A tyrosine, set on a helix among leucines and lysines, marks the binding site on this target, an acyl-CoA-binding protein from Dothideomycetes. The binder is a nanobody of 114 residues.

Target sequence: MTTSFQKAATDVKNLNSQPSNDELLELYGLYKIANGENIENADKPGMFDLKGKAKYNQWQKFVSEGVTKADAEKKYVELVGSLKQKYGFKG

Starting nanobody: QVQLVESGGGLVQAEGSLRLSCLVSGDTISDYDIGWYRQAPGKQREFVARIRLEVYIEYADSVRGRFTISKDNSKKTLYLQMGSLQPEDTAVYYCRLDKDRAYWGQGTQVTVSS

Co-folded model of the target and the binder:
Amino acid sequence: MTTSFQKAATDVKNLNSQPSNDELLELYGLYKIANGENIENADKPGMFDLKGKAKYNQWQKFVSEGVTKADAEKKYVELVGSLKQKYGFKG
Amino acid sequence: QVQLVESGGGLVQAEGSLRLSCLVSGDTISDYDIGWYRQAPGKQREFVARIRLEVYIEYADSVRGRFTISKDNSKKTLYLQMGSLQPEDTAVYYCRLDKDRAYWGQGTQVTVSS
Repeated sequence: MTTSFQKAATDVKNLNSQPSNDELLELYGLYKIANGENIENADKPGMFDLKGKAKYNQWQKFVSEGVTKADAEKKYVELVGSLKQKYGFKG
Repeated sequence: QVQLVESGGGLVQAEGSLRLSCLVSGDTISDYDIGWYRQAPGKQREFVARIRLEVYIEYADSVRGRFTISKDNSKKTLYLQMGSLQPEDTAVYYCRLDKDRAYWGQGTQVTVSS
């Protein structure tokens, strides 16, 4: 049986339209925490790597807010649910 | 030094299938945008498919439902499974990795005969 998080991770790839860059960054940050990844073990982005900074900063933001693995899974499912309503879902 | 090498191209009959691979050396492919583009003779290079930040997959409308992009982070390899191929899919297919800049492979030729 697939967890709600695993189903949400699959469903988001079947939206009728692409989420915004900000929505993708939120999904990414929650995804890293939900998978139990430790930001202290991650390579920091280089000085001129703006895209790497954006994704690292979003991940760090959730970590600093105290988002737990369980919280991240729940928030990810909720976010995907809202994206399905906003953009449409092919099922 | 990041390098991308495509393989798996060839000649295939219309309605046939082909699987492309792109081996990346010099860095990981996890957590980056990585995808496929193609260029037919006399045309501009066009987007085919990409995996965005591990969380989203984007396809060009012309290939949606026929092509499937996937990857194996541990093997540093990106794949494109192409089905229901048509002559208009004939092109050089390029792998692209988006990190601090765009990195491109040299391409692999796909030719679809009618």

All structures and outcomes here are model predictions, untested by experiment. Numbering runs sequentially along each chain, not by an antibody scheme. Every mutation is in the binder, and each mutant is compared with its parent, the best design so far.

## Mutant 1

Binder Y32 in CDR1 grazes target K55, and E58 in CDR2 grazes target Q18. Would you expect Y32→H/E58→P to loosen the hold?

Yes, the predicted hold is far looser, with no reliable pose. Such light contacts hardly explain this, though proline may distort the CDR2 backbone.

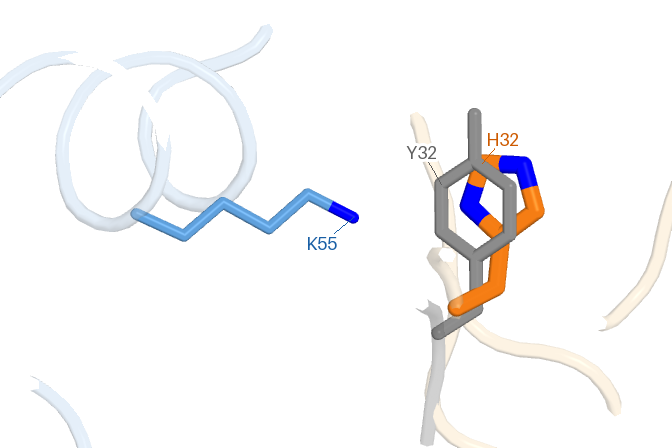
Y32→H near target K55, overlaid on the parent's pose, with the old side chain gray, the new one orange and target residues blue. In every panel, a dashed line is a polar contact in that particular model; the text goes by what most predictions agree on, which may be fewer bonds.

## Mutant 2

V55 in CDR2 rests against target L27 and Y31. Does V55→L make the nanobody bind better?

No, it is predicted to bind far worse and finds no convincing placement. Leucine is also hydrophobic, so the spot probably selects for size and shape.

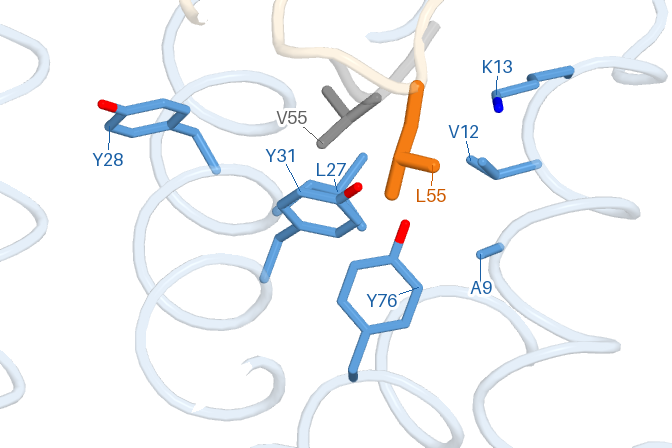
V55→L overlaid on the parent's pose, near target L27, Y28 and Y31.

## Mutant 3

In CDR2, E54 lies against target Y31 and I57 against target K13, while R101 in CDR3 has no lasting contact. After E54→L/I57→Y/R101→G, does binding go down?

Yes, predicted binding falls steeply, and the pose becomes uncertain. Lost charge or added bulk could be responsible, but the mutations cannot be separated.

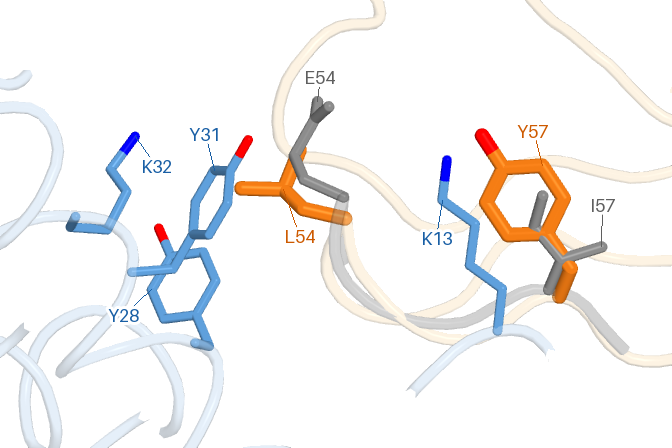
E54→L/I57→Y with target K13, Y28, Y31 and K32.

## Mutant 4

Binder I57 touches target K13, and D100 in CDR3 touches target D49. With I57→D/D100→E, is binding tightened or loosened?

Tightened, by the look of the model, so this becomes the parent. Both residues keep their partners, and binder L53 gains contact with target L24. An acid plausibly suits the positive K13, although neither mutation is tested alone.

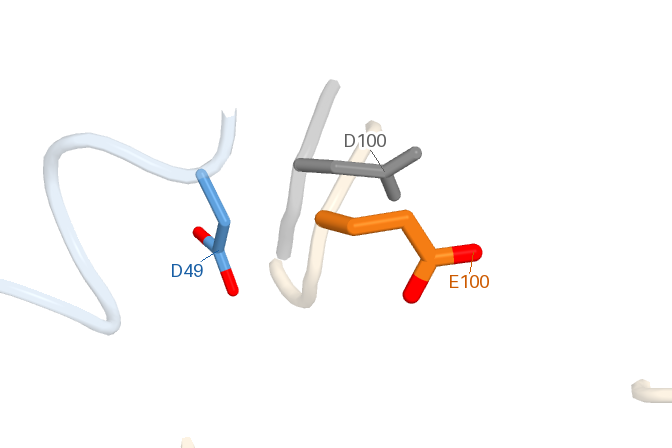
D100→E beside target D49.

## Mutant 5

In CDR2, L53 sits against target L24 and Y28, D57 touches target K13, and E58 now hydrogen-bonds to target Q18. Is L53→A/D57→G/E58→R likely to hurt the interaction?

Yes, it is predicted to hurt badly, leaving no dependable pose. The mutant sheds hydrophobic surface, removes an acid and reverses a charge, any of which might matter.

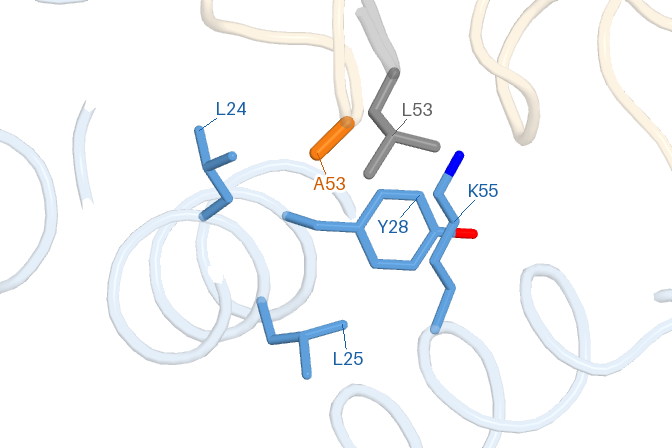
L53→A with target L24, L25, Y28 and K55.

## Mutant 6

Binder D57 meets target K13, and E100 meets target D49. Does D57→Y/E100→D make a better binder?

No, a far worse one in the prediction. Both contacts persist, but binder Y56 loses target V12 and K13, and binder R52 loses its hydrogen bond to target Q18. Since D100 merely restores the starting residue, the likelier culprit is the bulky tyrosine disturbing its neighbors.

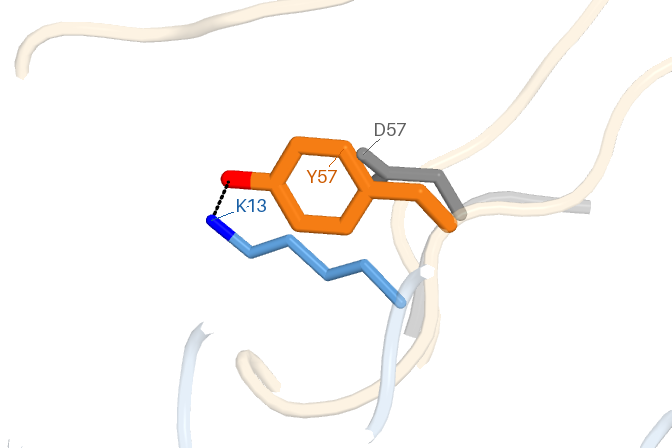
D57→Y beside target K13.

## Mutant 7

D31 in CDR1 touches target Y28, forms a salt bridge with target K32, and hydrogen-bonds through the backbone to target K55. Binder V55 rests on target L27 and Y31, and D98 in CDR3 brushes target K51. Would you expect D31→L/V55→I/D98→R to loosen the hold?

Yes, the modelled hold loosens greatly, and no clear pose emerges. Enlarging V55 is again suspect, but so is putting arginine near a lysine.

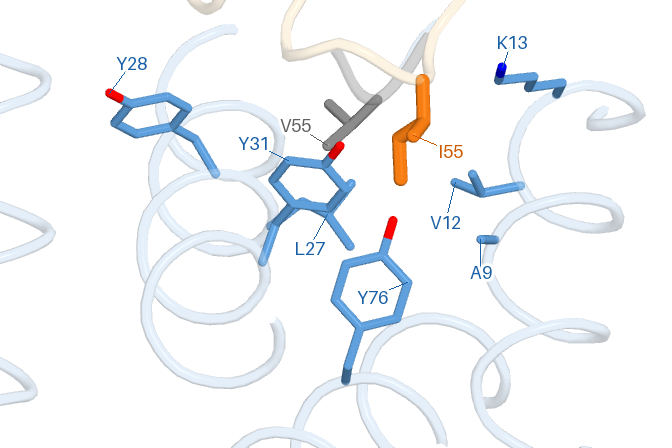
V55→I overlaid on the parent's pose, near target L27, Y28 and Y31.

## Mutant 8

Binder V55 contacts target L27 and Y31, while D98 only skims target K51. Does V55→F/D98→E improve binding?

No, predicted binding is far worse, without a trustworthy pose. Glutamate preserves the charge, so an oversized ring at position 55 seems the likelier problem.

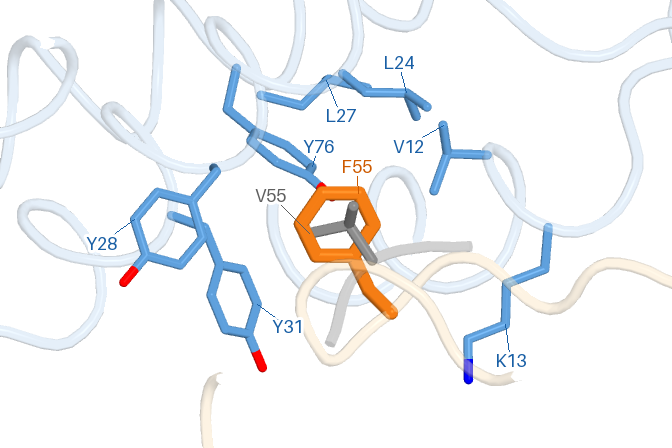
V55→F among target V12, L24, L27, Y28 and Y31.

## Mutant 9

Binder L53 lies on target L24 and Y28, D57 touches target K13, and E58 hydrogen-bonds to target Q18. After L53→I/D57→T/E58→D, does binding go down?

Yes, predicted binding drops, though less severely than in the earlier losses. I53 keeps those partners and adds target K55, but T57 and D58 scarcely reach theirs. Binder R52 leaves target L24, and framework R64 nears the like-charged target K90. Removing one acid and shortening another may weaken this edge of the interface.

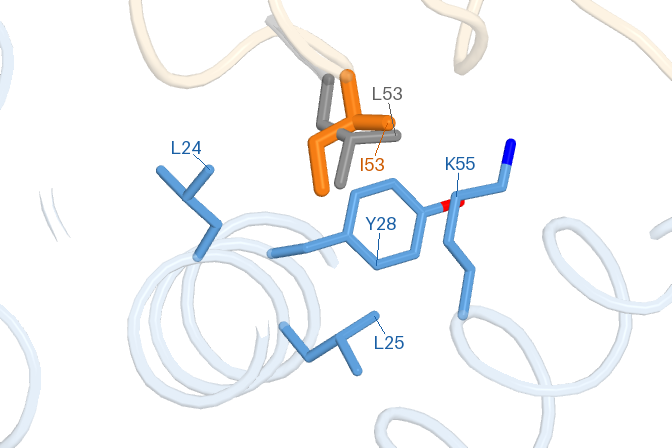
L53→I with target L24, L25, Y28 and K55.

## Mutant 10

Binder L53 is nestled against target L24 and Y28. With L53→W alone, is binding tightened or loosened?

Greatly loosened, going by the model. Tryptophan adds target L25 and K55, and binder V55 reaches target Y28. However, binder R52 loses its hydrogen bonds to target Q18 and N21 and its contact with L24. The large ring seems to gain surface at its neighbor's expense.

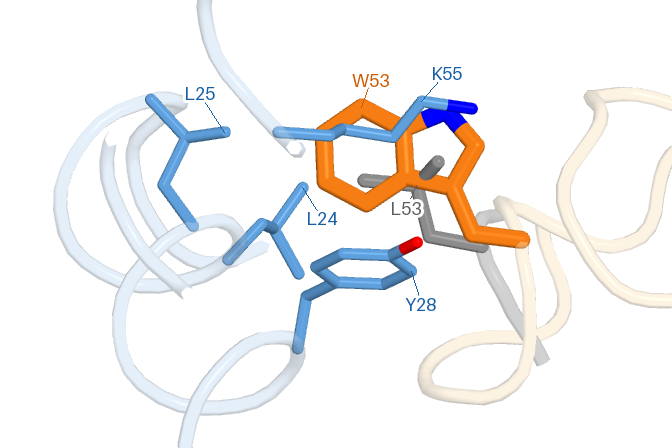
L53→W with target L24, L25, Y28 and K55.

## Mutant 11

Binder L53 touches target L24 and Y28, V55 touches target L27 and Y31, and Y56 spans target V12, K13, Q18, P19 and L24. Is L53→P/V55→N/Y56→F likely to hurt the interaction?

Yes, the predicted damage is large, and the pose is unresolved. Proline constrains the loop, asparagine brings polarity to a hydrophobic spot, and phenylalanine lacks tyrosine's hydroxyl. Their separate effects are unknown.

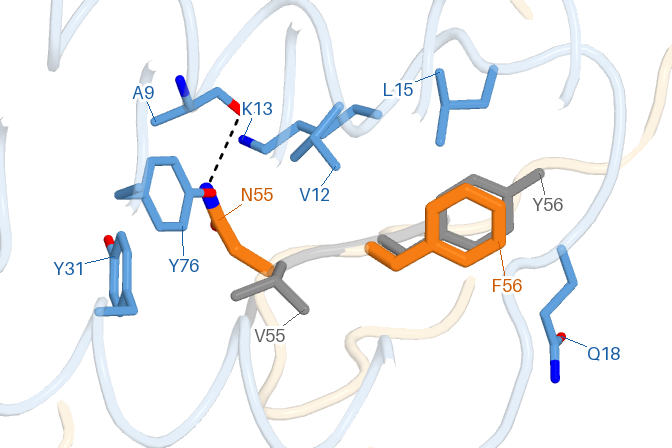
V55→N/Y56→F near target V12, K13, Q18 and Y31.

## Mutant 12

R52 in CDR2 hydrogen-bonds to target Q18 and N21 and leans on target L24, while binder E54 lies against target Y31. Does R52→E/E54→G make a better binder?

No, the model rates it far worse, and the pose shifts. E52 forms a salt bridge with target K55 and a backbone hydrogen bond with target K13, while G54 makes one with target Y76. Binder D31 loses target Y28 and K32. The new bonds apparently cannot replace the original arrangement.

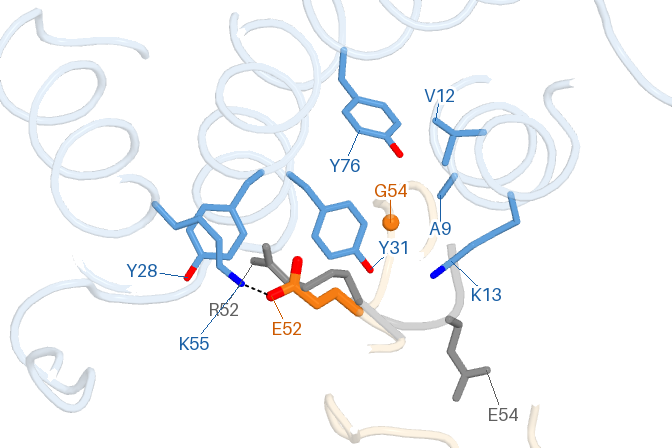
R52→E/E54→G, with the parent overlaid on the mutant's pose, near target K13, Y31, K55 and Y76.

## Mutant 13

Binder R52 reaches target Q18, N21 and L24. Would you expect R52→A alone to loosen the hold?

Yes, the predicted hold is much looser. Alanine makes no stable contact, and a new one between binder L53 and target K55 does not compensate. Arginine's reach and hydrogen-bond donors probably anchor the loop.

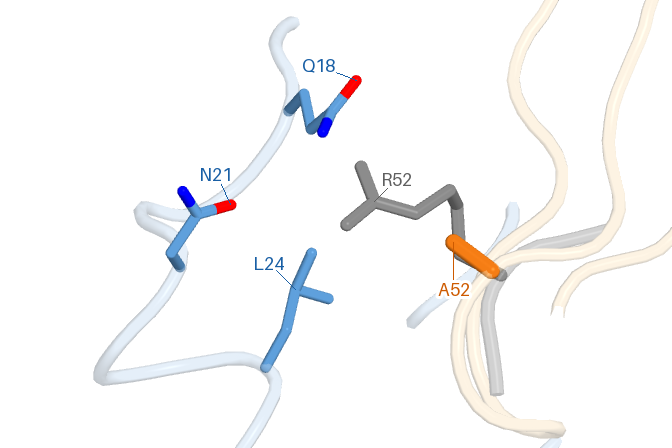
R52→A with target Q18, N21 and L24.

## Mutant 14

Binder D31 touches target Y28, pairs with target K32 and makes a backbone hydrogen bond to target K55, but lies near the like-charged target E37. Binder Y32 rests on K55, and E100 on target D49. Does D31→G/Y32→D/E100→D improve binding?

Yes, predicted binding goes up, making this the new parent. G31 retains only the backbone bond, D32 forms a salt bridge with target K55, and D100 stays on target D49. Binder L53 also reaches K55. The new charge pair and relief from E37 may outweigh the lost contacts, though no mutation is isolated.

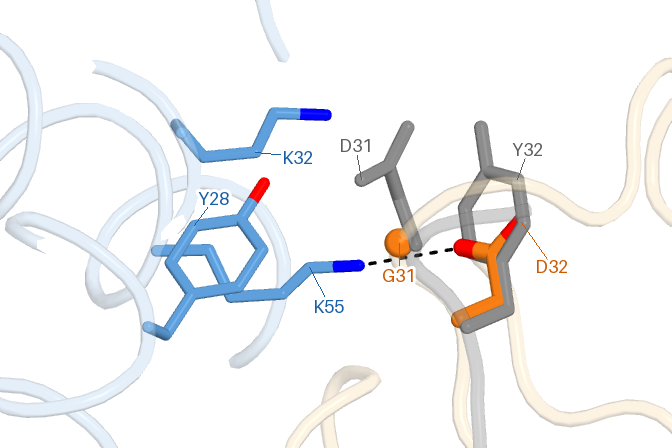
D31→G/Y32→D with target Y28, K32 and K55.

## Mutant 15

I29 in CDR1 has no persistent contact with the target. After I29→D, does binding go down?

No, predicted binding rises instead, and the mutation is carried forward. D29 only brushes target Y28 and K55. Meanwhile, binder S30 gains a hydrogen bond and binder E54 a salt bridge, both with target K32, although E54 also nears target E37. The benefit may be indirect, through a resettled CDR1.

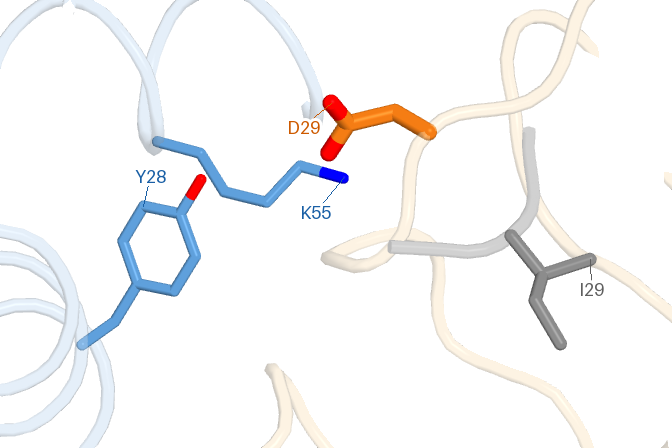
I29→D, with the parent overlaid on the mutant's pose, near target Y28 and K55.

## Mutant 16

Binder E54 lies on target Y31 and pairs with target K32, close to target E37. With E54→F, is binding tightened or loosened?

Sharply loosened, according to the model, which settles on no pose. Losing the salt bridge or adding a bulky ring probably costs more than escaping E37 saves.

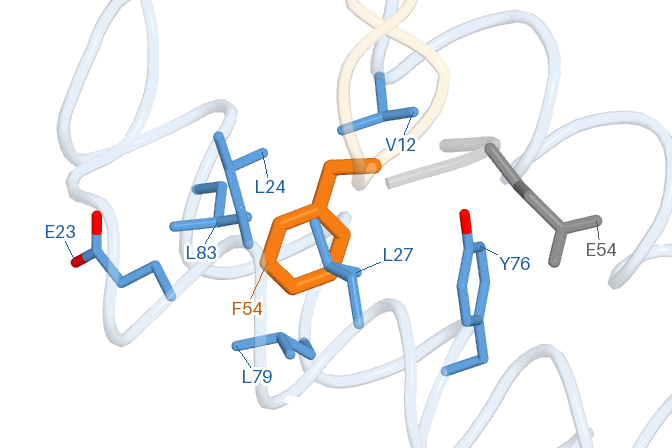
E54→F overlaid on the parent's pose, with target V12, L24, L27 and Y76.

## Mutant 17

Binder L53 now contacts target L24, L25, Y28 and K55. Is L53→V likely to hurt the interaction?

Yes, it is predicted to hurt greatly, with no credible pose. Valine may be too short to span this patch. Since tryptophan also fares poorly, leucine's particular shape appears to matter.

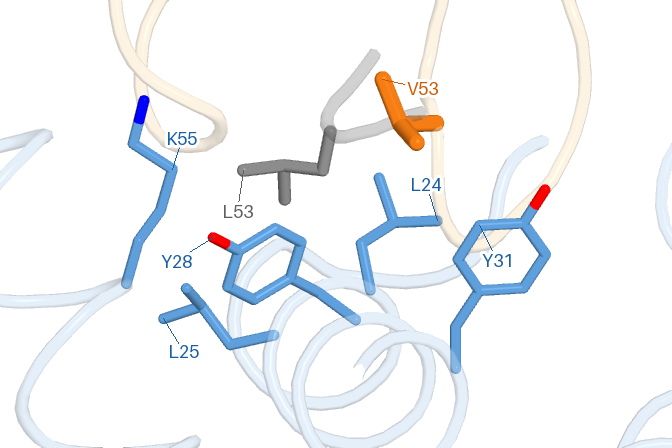
L53→V overlaid on the parent's pose, near target L24, L25, Y28 and K55.

## Mutant 18

Binder G31 makes a backbone hydrogen bond to target K55, and D100 touches target D49. Does G31→E/D100→Y make a better binder?

No, a far worse one by prediction. E31 keeps the backbone bond, hydrogen-bonds to target Y28 and pairs with target K32, but sits near target E37. Y100 still touches target D49. Elsewhere, binder S30, R52 and E54 lose contacts with target K32, Q18 and Y31, respectively. Glutamate may compete with S30 for K32, though the tyrosine could also be responsible.

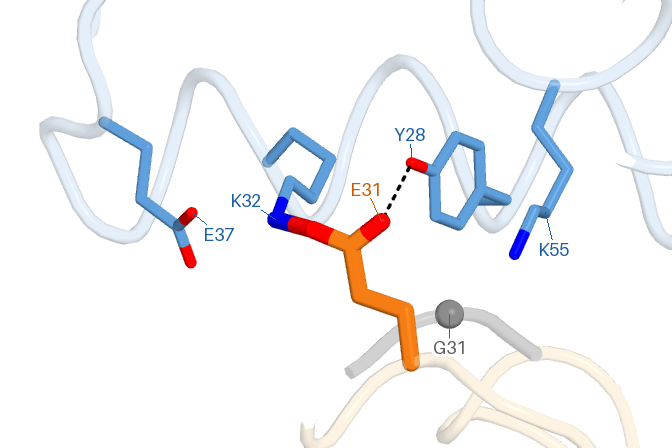
G31→E with target Y28, K32, E37 and K55.

## What the target wants

The best design is mutant 15, which carries I29→D/D31→G/Y32→D/I57→D. It is predicted to bind far better than the start, with a confidently modelled interface.

Final sequence: QVQLVESGGGLVQAEGSLRLSCLVSGDTDSGDDIGWYRQAPGKQREFVARIRLEVYDEYADSVRGRFTISKDNSKKTLYLQMGSLQPEDTAVYYCRLDKDRAYWGQGTQVTVSS

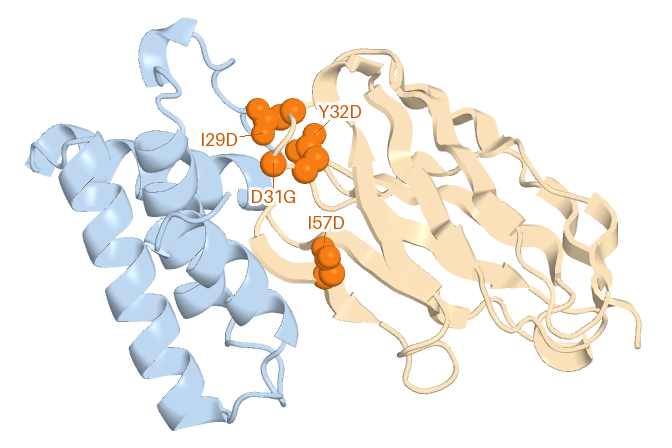
The final complex, with the target pale blue, the binder pale orange and side chains that differ from the start as orange spheres.

The predictions favor a closely fitted CDR2 core. That means arginine at binder position 52 for target Q18 and N21, leucine at 53 for the patch around target L24 and Y28, and a small hydrophobic valine at 55 for target L27 and Y31. Binder Y56 covers the surface around target V12 and P19, although it is never changed alone.

Around that core, they favor acids facing the target's lysines. In the final model, binder D32 pairs with target K55, E54 with K32, and D57 with K13. Binder E58 hydrogen-bonds to target Q18, and K99 in CDR3 pairs with target D49. In CDR1, aspartate at 29 is supported on its own, whereas glycine at 31 is supported only in combination.

The predictions argue against resizing binder L53 or V55, removing R52, or placing aromatic rings at 54 or, less certainly, 57. Extra contacts at one position are a poor trade when they cost neighboring residues their hydrogen bonds.